# Mutating a minibinder against the thioesterase THEM4

The target is the acyl-coenzyme A thioesterase THEM4 from Psychrobacillus.

Target sequence: MNELQYLLNQVTENASEEEITLVKDLLTSIQIKQQNATTTTYLNAVLQMDIQFEHDTCIVTFPITPLSYNTFDKPHGGIIATIMDNAMGYLVNKDLQPEGKGAVTTNMNIHYVKAATEKSLIATSSYLHKGRQTLVLECTVTQPDGKRIAHATGSFFVISPPNSSK

Starting binder: SEITLEELAAQVKDVIEAHYLRFLLRRAGFRGVLPEVKEIMRRFLSGEASLEEVEEVLRENLSPDLFEEFMPFAERLQEKREQ

Co-folded model of the target and the binder:
Amino acid sequence: MNELQYLLNQVTENASEEEITLVKDLLTSIQIKQQNATTTTYLNAVLQMDIQFEHDTCIVTFPITPLSYNTFDKPHGGIIATIMDNAMGYLVNKDLQPEGKGAVTTNMNIHYVKAATEKSLIATSSYLHKGRQTLVLECTVTQPDGKRIAHATGSFFVISPPNSSK
Amino acid sequence: SEITLEELAAQVKDVIEAHYLRFLLRRAGFRGVLPEVKEIMRRFLSGEASLEEVEEVLRENLSPDLFEEFMPFAERLQEKREQ
């Protein structure tokens, strides 16, 4: 028995049903990244993020699982922040990629408004300012029932393509 | 021919609800139960199936965690139809 099979057996032998589900989801998330190496990241796959675009917005949905719990079994604020950064970043990159450009996050300001009470969160991002080098976006996180959980603003700096493309 | 997730979600008029339906259906596929769940939701959205029929199929096919996520959503869709 190799080390990986041994660890899997030890983890699952007396695991709760929730822990078994978590192990299955983690392994499946790695497979998704393996099958989609250029279109997702390990983080996005493991968080089970669904990313969709609607006109000038990006909508990111993810399930609240034990992976994201803080000490009160609520979504960790840092995970919510990661989701909001992704929702804004995906929208920016969608617009810049055709020009061979990208952007980096320069700051983010977040207000956590209410505790989540459902099993999924939805982050919706849009532009507040679309300048030549500076982009300002906002992102609102809601539950499926429409309740607002968090709101953020974020600033991005446009990165021009390298001149080696000549 | 078989309806796609995009075509099924397009039957939901609210944009956020349509994306959430698509998200839930992808999770069902992730768990290997997509055909049954997709078909019952197709029938439900077209008016061919009742909420009771949805609950029966979802309970039979989904793990408890996904059932508890999916059923409140289906109930909210039904409430909007009844106004």
């Amino acid at each position: 028995m190799n080390e990986l099979q041994y660890l899997l057996n030890q983890v699952t032998e007396n695991a709760s049903e929730e822990e078994i589900t978590l192990v299955k989801d983690l392994l499946t998330s790695i497979q998704i990244k393996q099958q989609n190496a250029t279109t997702t990241t390990y983080l996005n796959a493991v968080l089970q993020m669904d990313i969709q675009f609607e006109h000038d917005t990006c909508i990111v949905t993810f399930p609240i699982t034990p992976l994201s719990y803080n000490t009160f079994d609520k979504p960790h604020g840092g995970i919510i922040a990661t989701i909001m950064d992704n929702a804004m970043g995906y929208l920016v990159n969608k617009d810049l990629q055709p020009e061979g450009k990208g952007a980096v996050t320069t700051n983010m300001n977040i207000h956590y408004v209410k505790a989540a009470t459902e099993k999924s969160l939805i982050a919706t991002s849009s532009y507040l300012h679309k300048g030549r080098q500076t982009l300002v976006l906002e992102c609102t996180v809601t539950q499926p029932d429409g309740k607002r959980i968090a709101h953020a603003t974020g600033s991005f700096f446009v990165i021009s393509p390298p001149n080696s493309s000549k | 021919s078989e309806i796609t997730l995009e075509e099924l979600a397009a039957q939901v008029k609210d944009v956020i609800e349509a994306h959430y339906l698509r998200f839930l259906l992808r999770r069902a596929g992730f768990r290997g139960v997509l055909p049954e769940v997709k078909e019952i939701m197709r029938r439900f959205l077209s008016g061919e199936a009742s909420l009771e029929e949805v609950e029966e199929v979802l309970r039979e096919n989904l793990s408890p965690d996904l059932f508890e996520e999916f059923m409140p959503f289906a109930e909210r869709l039904q409430e909007k139809r009844e106004q």

All structures and effects on binding described here are a model's predictions, and none has been measured.

## Along binder helix 2

The first trial is I16->L, at a binder residue that only grazes target I59, I122 and T124. The predicted outcome for engagement of the target is essentially no change, so the starting design remains the baseline. Leucine settles against target I59, but one aliphatic side chain seems to serve about as well as the other.

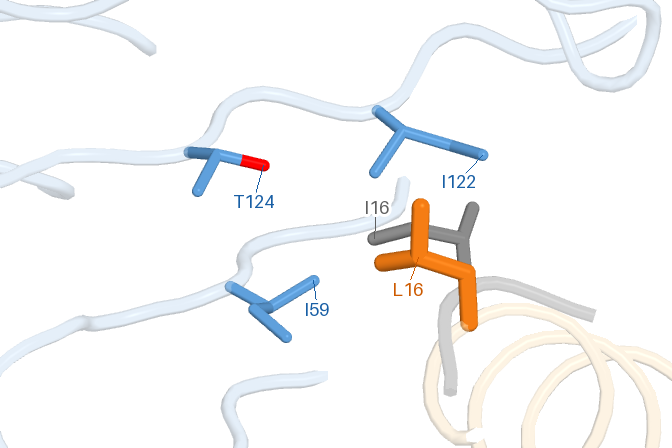
I16->L near target I59, I122 and T124, with the old side chain in gray, the new one in orange and target residues in blue. In every panel, a dashed line is a polar contact in that particular model; the text follows the consensus of the predictions, so the two can differ.

Next, R31->Y replaces an arginine that forms a salt bridge with target D25. Carrying it, the binder is expected to hold the target about as well as the baseline does, and the arginine stays. Tyrosine hydrogen-bonds to the same aspartate, suggesting that a positive charge is optional here.

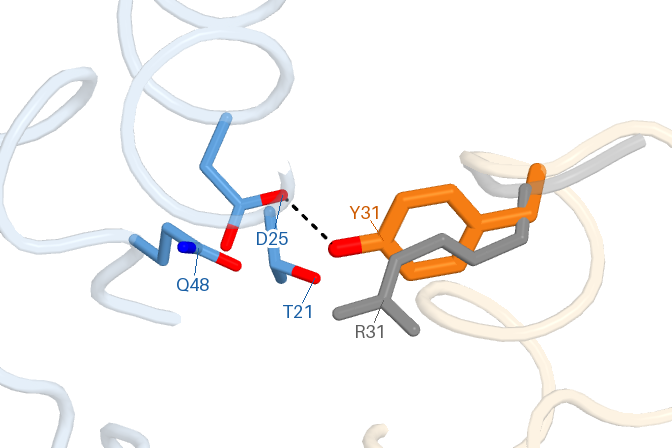
R31->Y with target T21, D25 and Q48.

V15->F enlarges a side chain that rests against target E54. The change is predicted to hurt binding badly and is discarded. The binder can no longer be placed with confidence, so there are no contacts to read; a bulky ring may be a poor neighbor for the carboxylate.

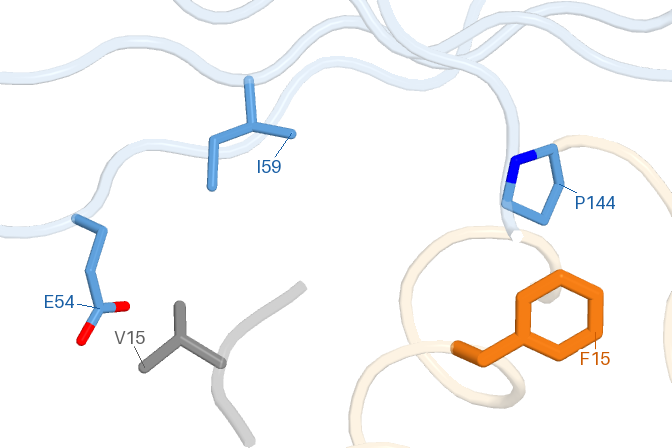
V15->F laid onto the baseline's pose, with target E54, I59 and P144.

V15->K/F30->R changes the same valine along with a phenylalanine lying against target T28, I32 and Q48. This variant is predicted to bind more strongly and becomes the baseline. K15 keeps the contact with target E54 and adds a salt bridge. R30 preserves the ring's contacts while hydrogen-bonding to target S29 and the backbone of D25. Both long side chains offer a carbon stem for packing and a charged tip for polar partners, but we cannot divide the credit between them.

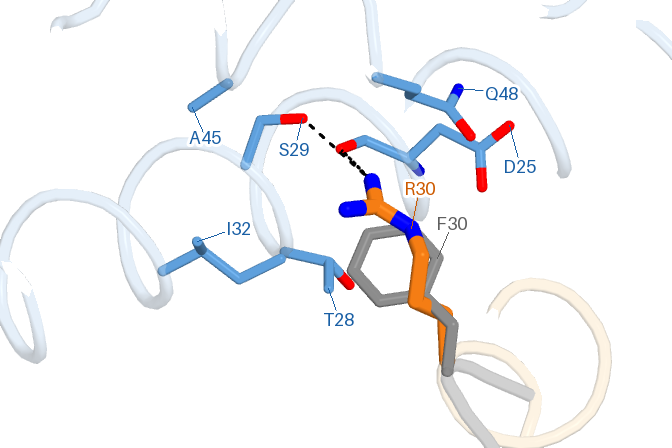
F30->R with target D25, T28, S29, I32, A45 and Q48.

## Helix 5 and the target's E118 to S120 stretch

E69->Y replaces a glutamate that leans on target K119 and hydrogen-bonds to S120. Predicted affinity falls sharply, and the baseline stands. Tyrosine reaches target P63, still touches K119 and bonds to the backbone of I64, but its position loses the link to S120. The new contacts apparently cannot replace an acid lying between a lysine and a hydroxyl.

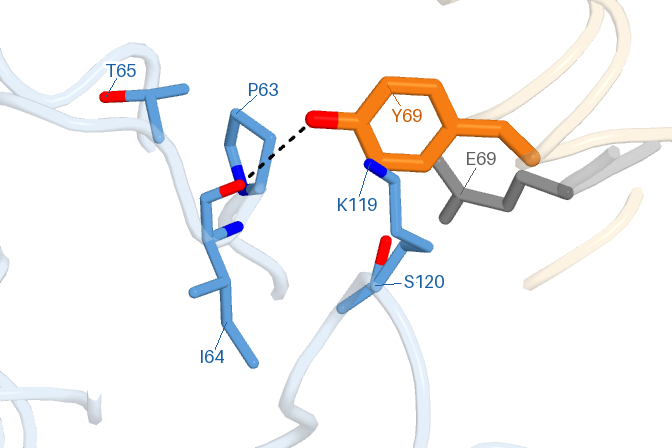
E69->Y with target P63, I64, T65, K119 and S120.

R22->H/E69->Y repeats that mutation and also removes an arginine that pairs with target D50 and hydrogen-bonds to Q52. The modelled outcome is a large loss, with no reliable placement of the binder, and neither mutation is kept. Histidine is shorter and mostly neutral, so it might struggle to hold D50, but E69->Y is damaging enough alone that we learn little about position 22.

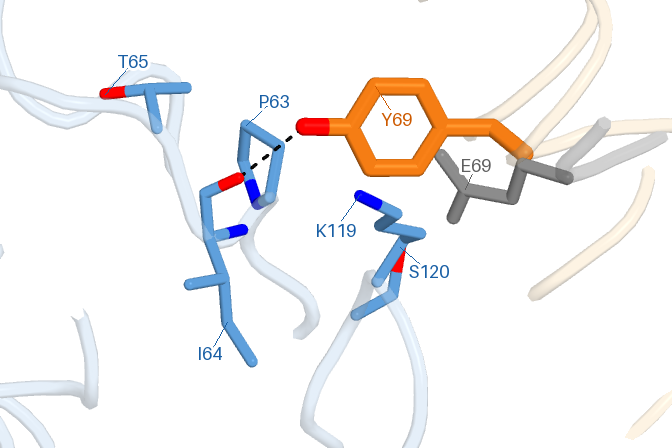
E69->Y with target P63, I64, T65, K119 and S120.

P72->M alters a helix 5 residue that has no persistent contact with the target. With it, the binder forms a stronger predicted interaction, and this becomes the baseline. Methionine merely brushes target E118, which hardly explains the gain. Proline lacks the amide hydrogen needed for helical bonding, so replacing it may steady the helix that presents binder E69 and R76.

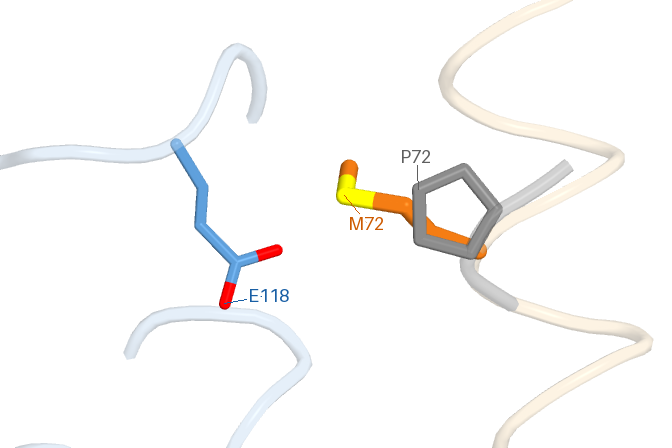
P72->M beside target E118.

E69->K reverses the charge of the glutamate next to target K119 and S120. The change is computed to be very harmful, and E69 stays. No dependable binding arrangement emerges. Repulsion from K119 and loss of the acceptor for S120 are both plausible causes.

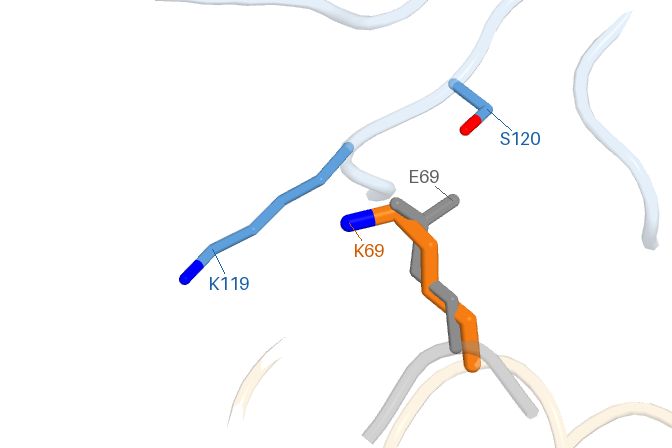
E69->K with target K119 and S120.

## The face over the target's strands

F23->A cuts back a ring that spreads across target D50, T61, F62, P63 and S120. The variant is expected to bind more strongly and takes over as the baseline. Alanine touches only target D50 and T61, while elsewhere binder R30 bonds to the backbone of target A45 and binder P64 meets target E17. The ring may have been propping the surfaces apart, with a methyl group allowing a better fit.

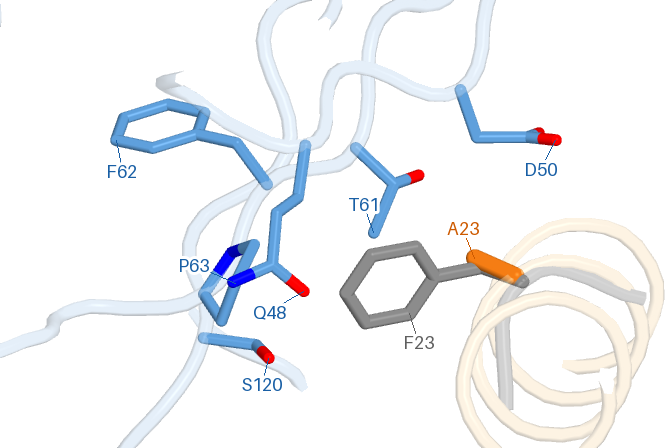
F23->A with target Q48, D50, T61, F62, P63 and S120.

Y20->H/A23->P changes that alanine together with a tyrosine resting on target S120 and P144. Predicted affinity is severely compromised, and the pair is dropped. The binder's position becomes uncertain. Proline could distort helix 2 and histidine offers a smaller ring for packing, but neither is tested alone.

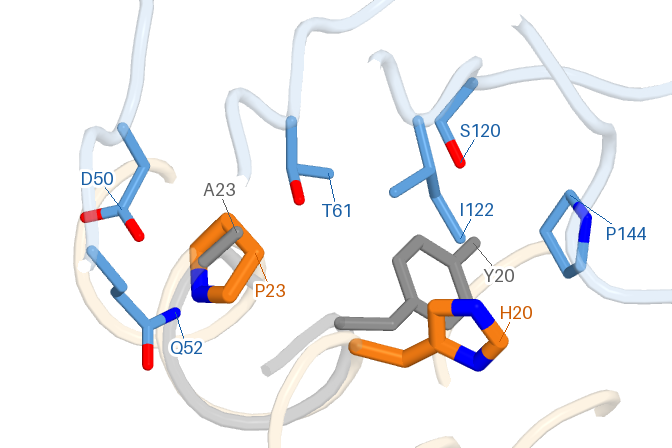
Y20->H/A23->P with target D50, Q52, T61, S120, I122 and P144.

R26->Q takes away a salt bridge to target D50. The predicted outcome is no real change, so the baseline keeps its arginine. Glutamine makes only glancing contact with D50. Binder R22 also pairs with that aspartate, which may make a second bridge dispensable.

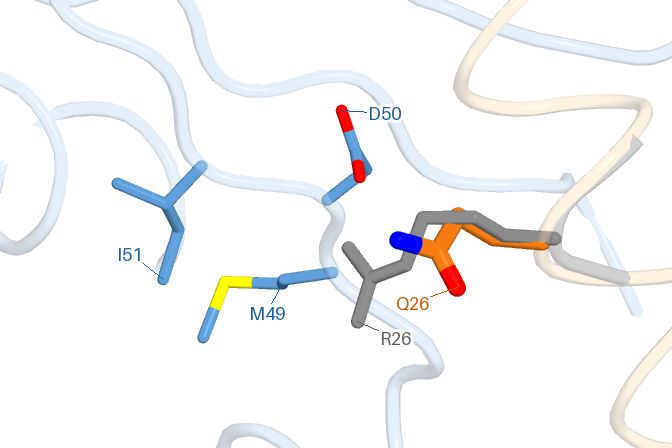
R26->Q with target M49, D50 and I51.

## Across helices 5 and 2

E69->F puts a purely nonpolar ring in place of the glutamate that touches target K119 and bonds to S120. The resulting interaction is modelled as far weaker than the baseline's, and the mutation is set aside. Phenylalanine lies against target P63 and K119 but cannot make the hydrogen bond. With tyrosine and lysine also faring poorly, the carboxylate itself looks important.

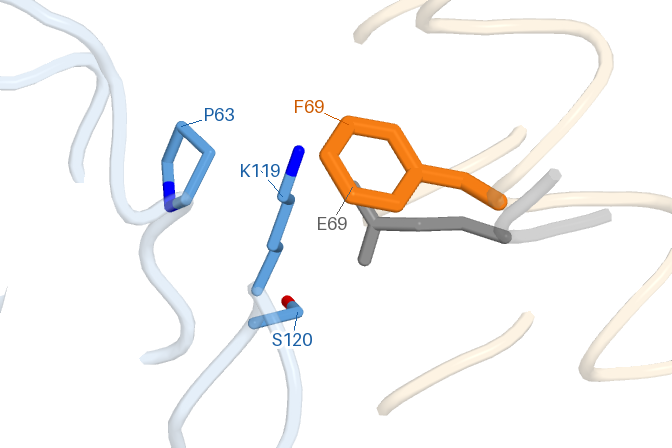
E69->F with target P63, K119 and S120.

A23->L/E68->D enlarges the alanine over target D50 and T61 and shortens a glutamate that forms a salt bridge with target K119. The change is predicted to hurt binding and is not adopted. Leucine contacts target T61, F62 and P63, much as the original phenylalanine did, while D68 loses its hold on the target. Renewed crowding, the missing bridge or both could be responsible.

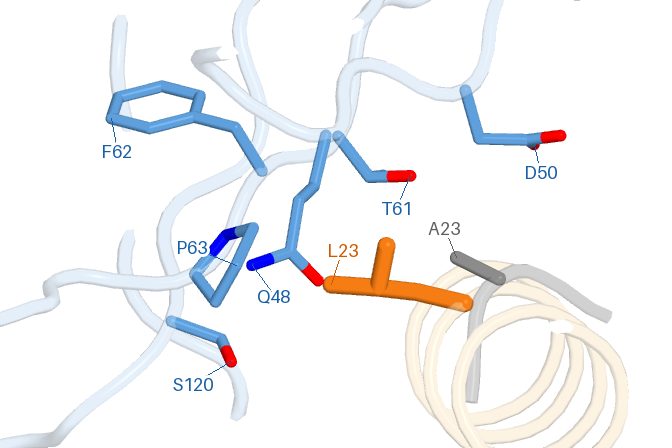
A23->L with target Q48, D50, T61, F62, P63 and S120.

M72->P restores the original proline where methionine, in the current baseline, has no lasting target contact. The variant is expected to bind less strongly, so methionine stays. Proline makes no regular contact either, yet binder I16 slips off target I122 and binder H19 loses its hydrogen bond to target E54. This fits an indirect effect through the binder's own shape.

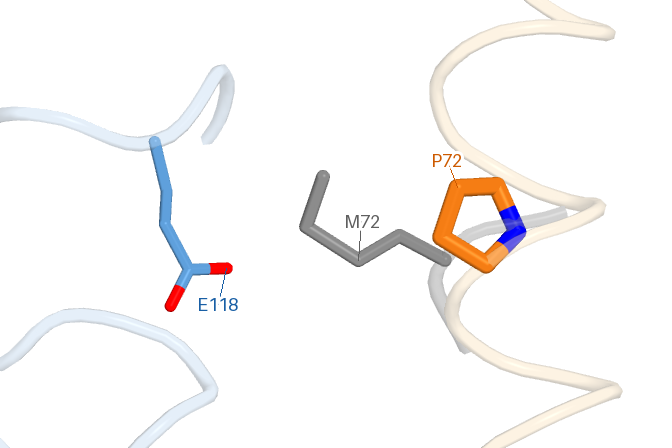
M72->P beside target E118.

R31->E reverses the charge of the arginine paired with target D25. Predicted affinity is about the same, and the baseline is unchanged. Glutamate does not stay in touch with the target, and binder R30 shifts its backbone hydrogen bond from target A45 to D25. As with tyrosine, the bridge from position 31 seems to be expendable.

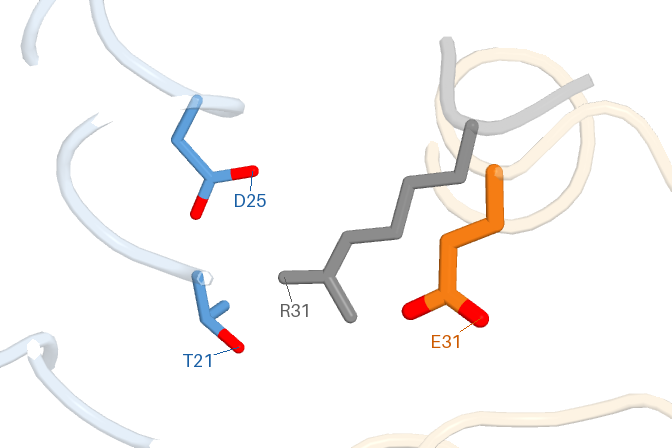
R31->E with target T21 and D25.

A23->N introduces an amide where alanine meets target D50 and T61. The computed outcome is a large loss, and alanine is retained. Asparagine keeps both contacts and even hydrogen-bonds to the backbone of target T61, although binder R30 loses its bond to target A45. One new bond may not repay the cost of stripping water from an amide in tight quarters, and asparagine is also a poorer helix former.

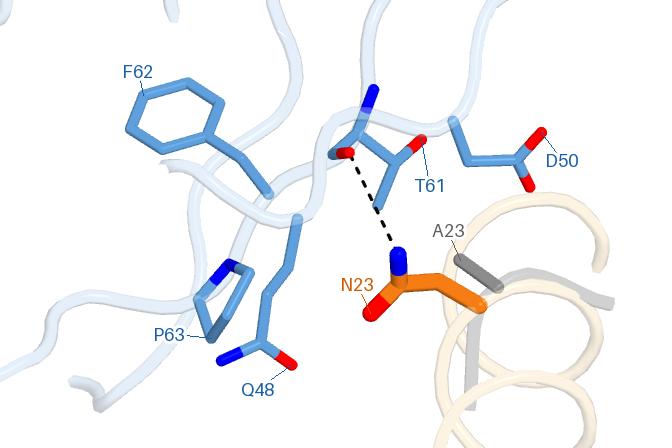
A23->N with target Q48, D50, T61, F62 and P63.

M72->L exchanges the largely unengaged methionine for another hydrophobic residue. The binder's predicted interaction roughly matches that of the baseline, which keeps M72. Leucine just skims target E118. Both residues sit comfortably in helices, supporting the idea that the earlier gain comes from removing proline.

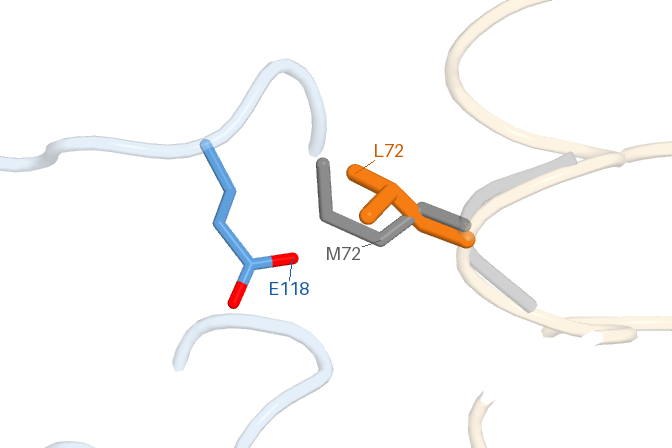
M72->L beside target E118.

A23->R puts a long, charged side chain in place of the methyl group facing target D50 and T61. The change is predicted to hurt binding severely and is rejected. Although D50 might seem an inviting partner, the model finds no convincing way to seat the binder. There is probably too little room for arginine and the water its charge needs.

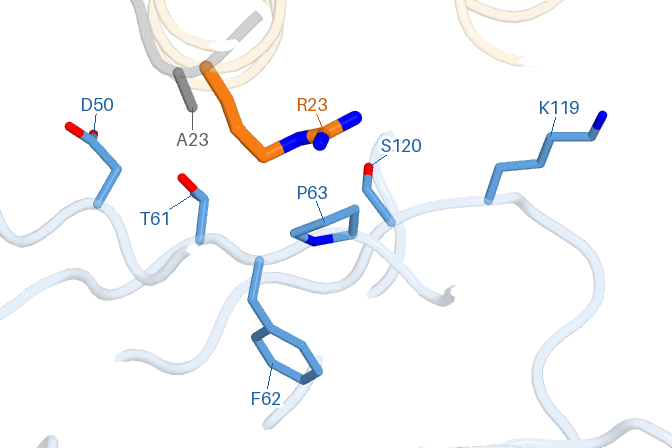
A23->R with target D50, T61, F62, P63, K119 and S120.

## What THEM4 asks of a binder

The best design overall carries V15->K/F23->A/F30->R/P72->M. It is predicted to bind far better than the starting design, with a confidently modelled interface.

Final binder: SEITLEELAAQVKDKIEAHYLRALLRRAGRRGVLPEVKEIMRRFLSGEASLEEVEEVLRENLSPDLFEEFMMFAERLQEKREQ

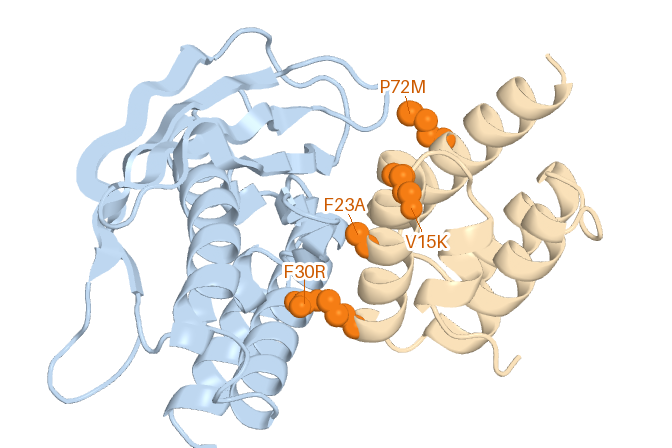
The whole final complex, with the target in pale blue, the binder in pale orange and side chains that differ from the start as orange spheres.

The predictions favor a helix lying close against the target's strands, with a small nonpolar residue at binder position 23, over target D50 and T61. Alanine does best among those tried, and larger or polar side chains are best avoided even when they add contacts. Nearby, binder position 16 accepts isoleucine or leucine. Binder H19 meets target Q52, E54 and I59, binder Y20 covers target S120 and P144, and binder R22 pairs with target D50, though none of these three is tested alone.

Toward the ends of that helix, the predictions favor long basic residues, supported only as a pair: binder K15 against target E54, and binder R30 among target S29, I32, A45 and Q48. Phenylalanine at position 15 is one to avoid. The salt bridges from binder R26 and R31 can each be given up at little predicted cost.

On helix 5, the clearest preference is for glutamate at binder position 69, beside target K119 and S120, where aromatic or positive replacements do much worse. Binder E68 and R76 add bridges to target K119 and E118, whose individual worth is untested. At position 72, which hardly meets the target, the predictions favor a helix-friendly residue such as methionine or leucine over proline.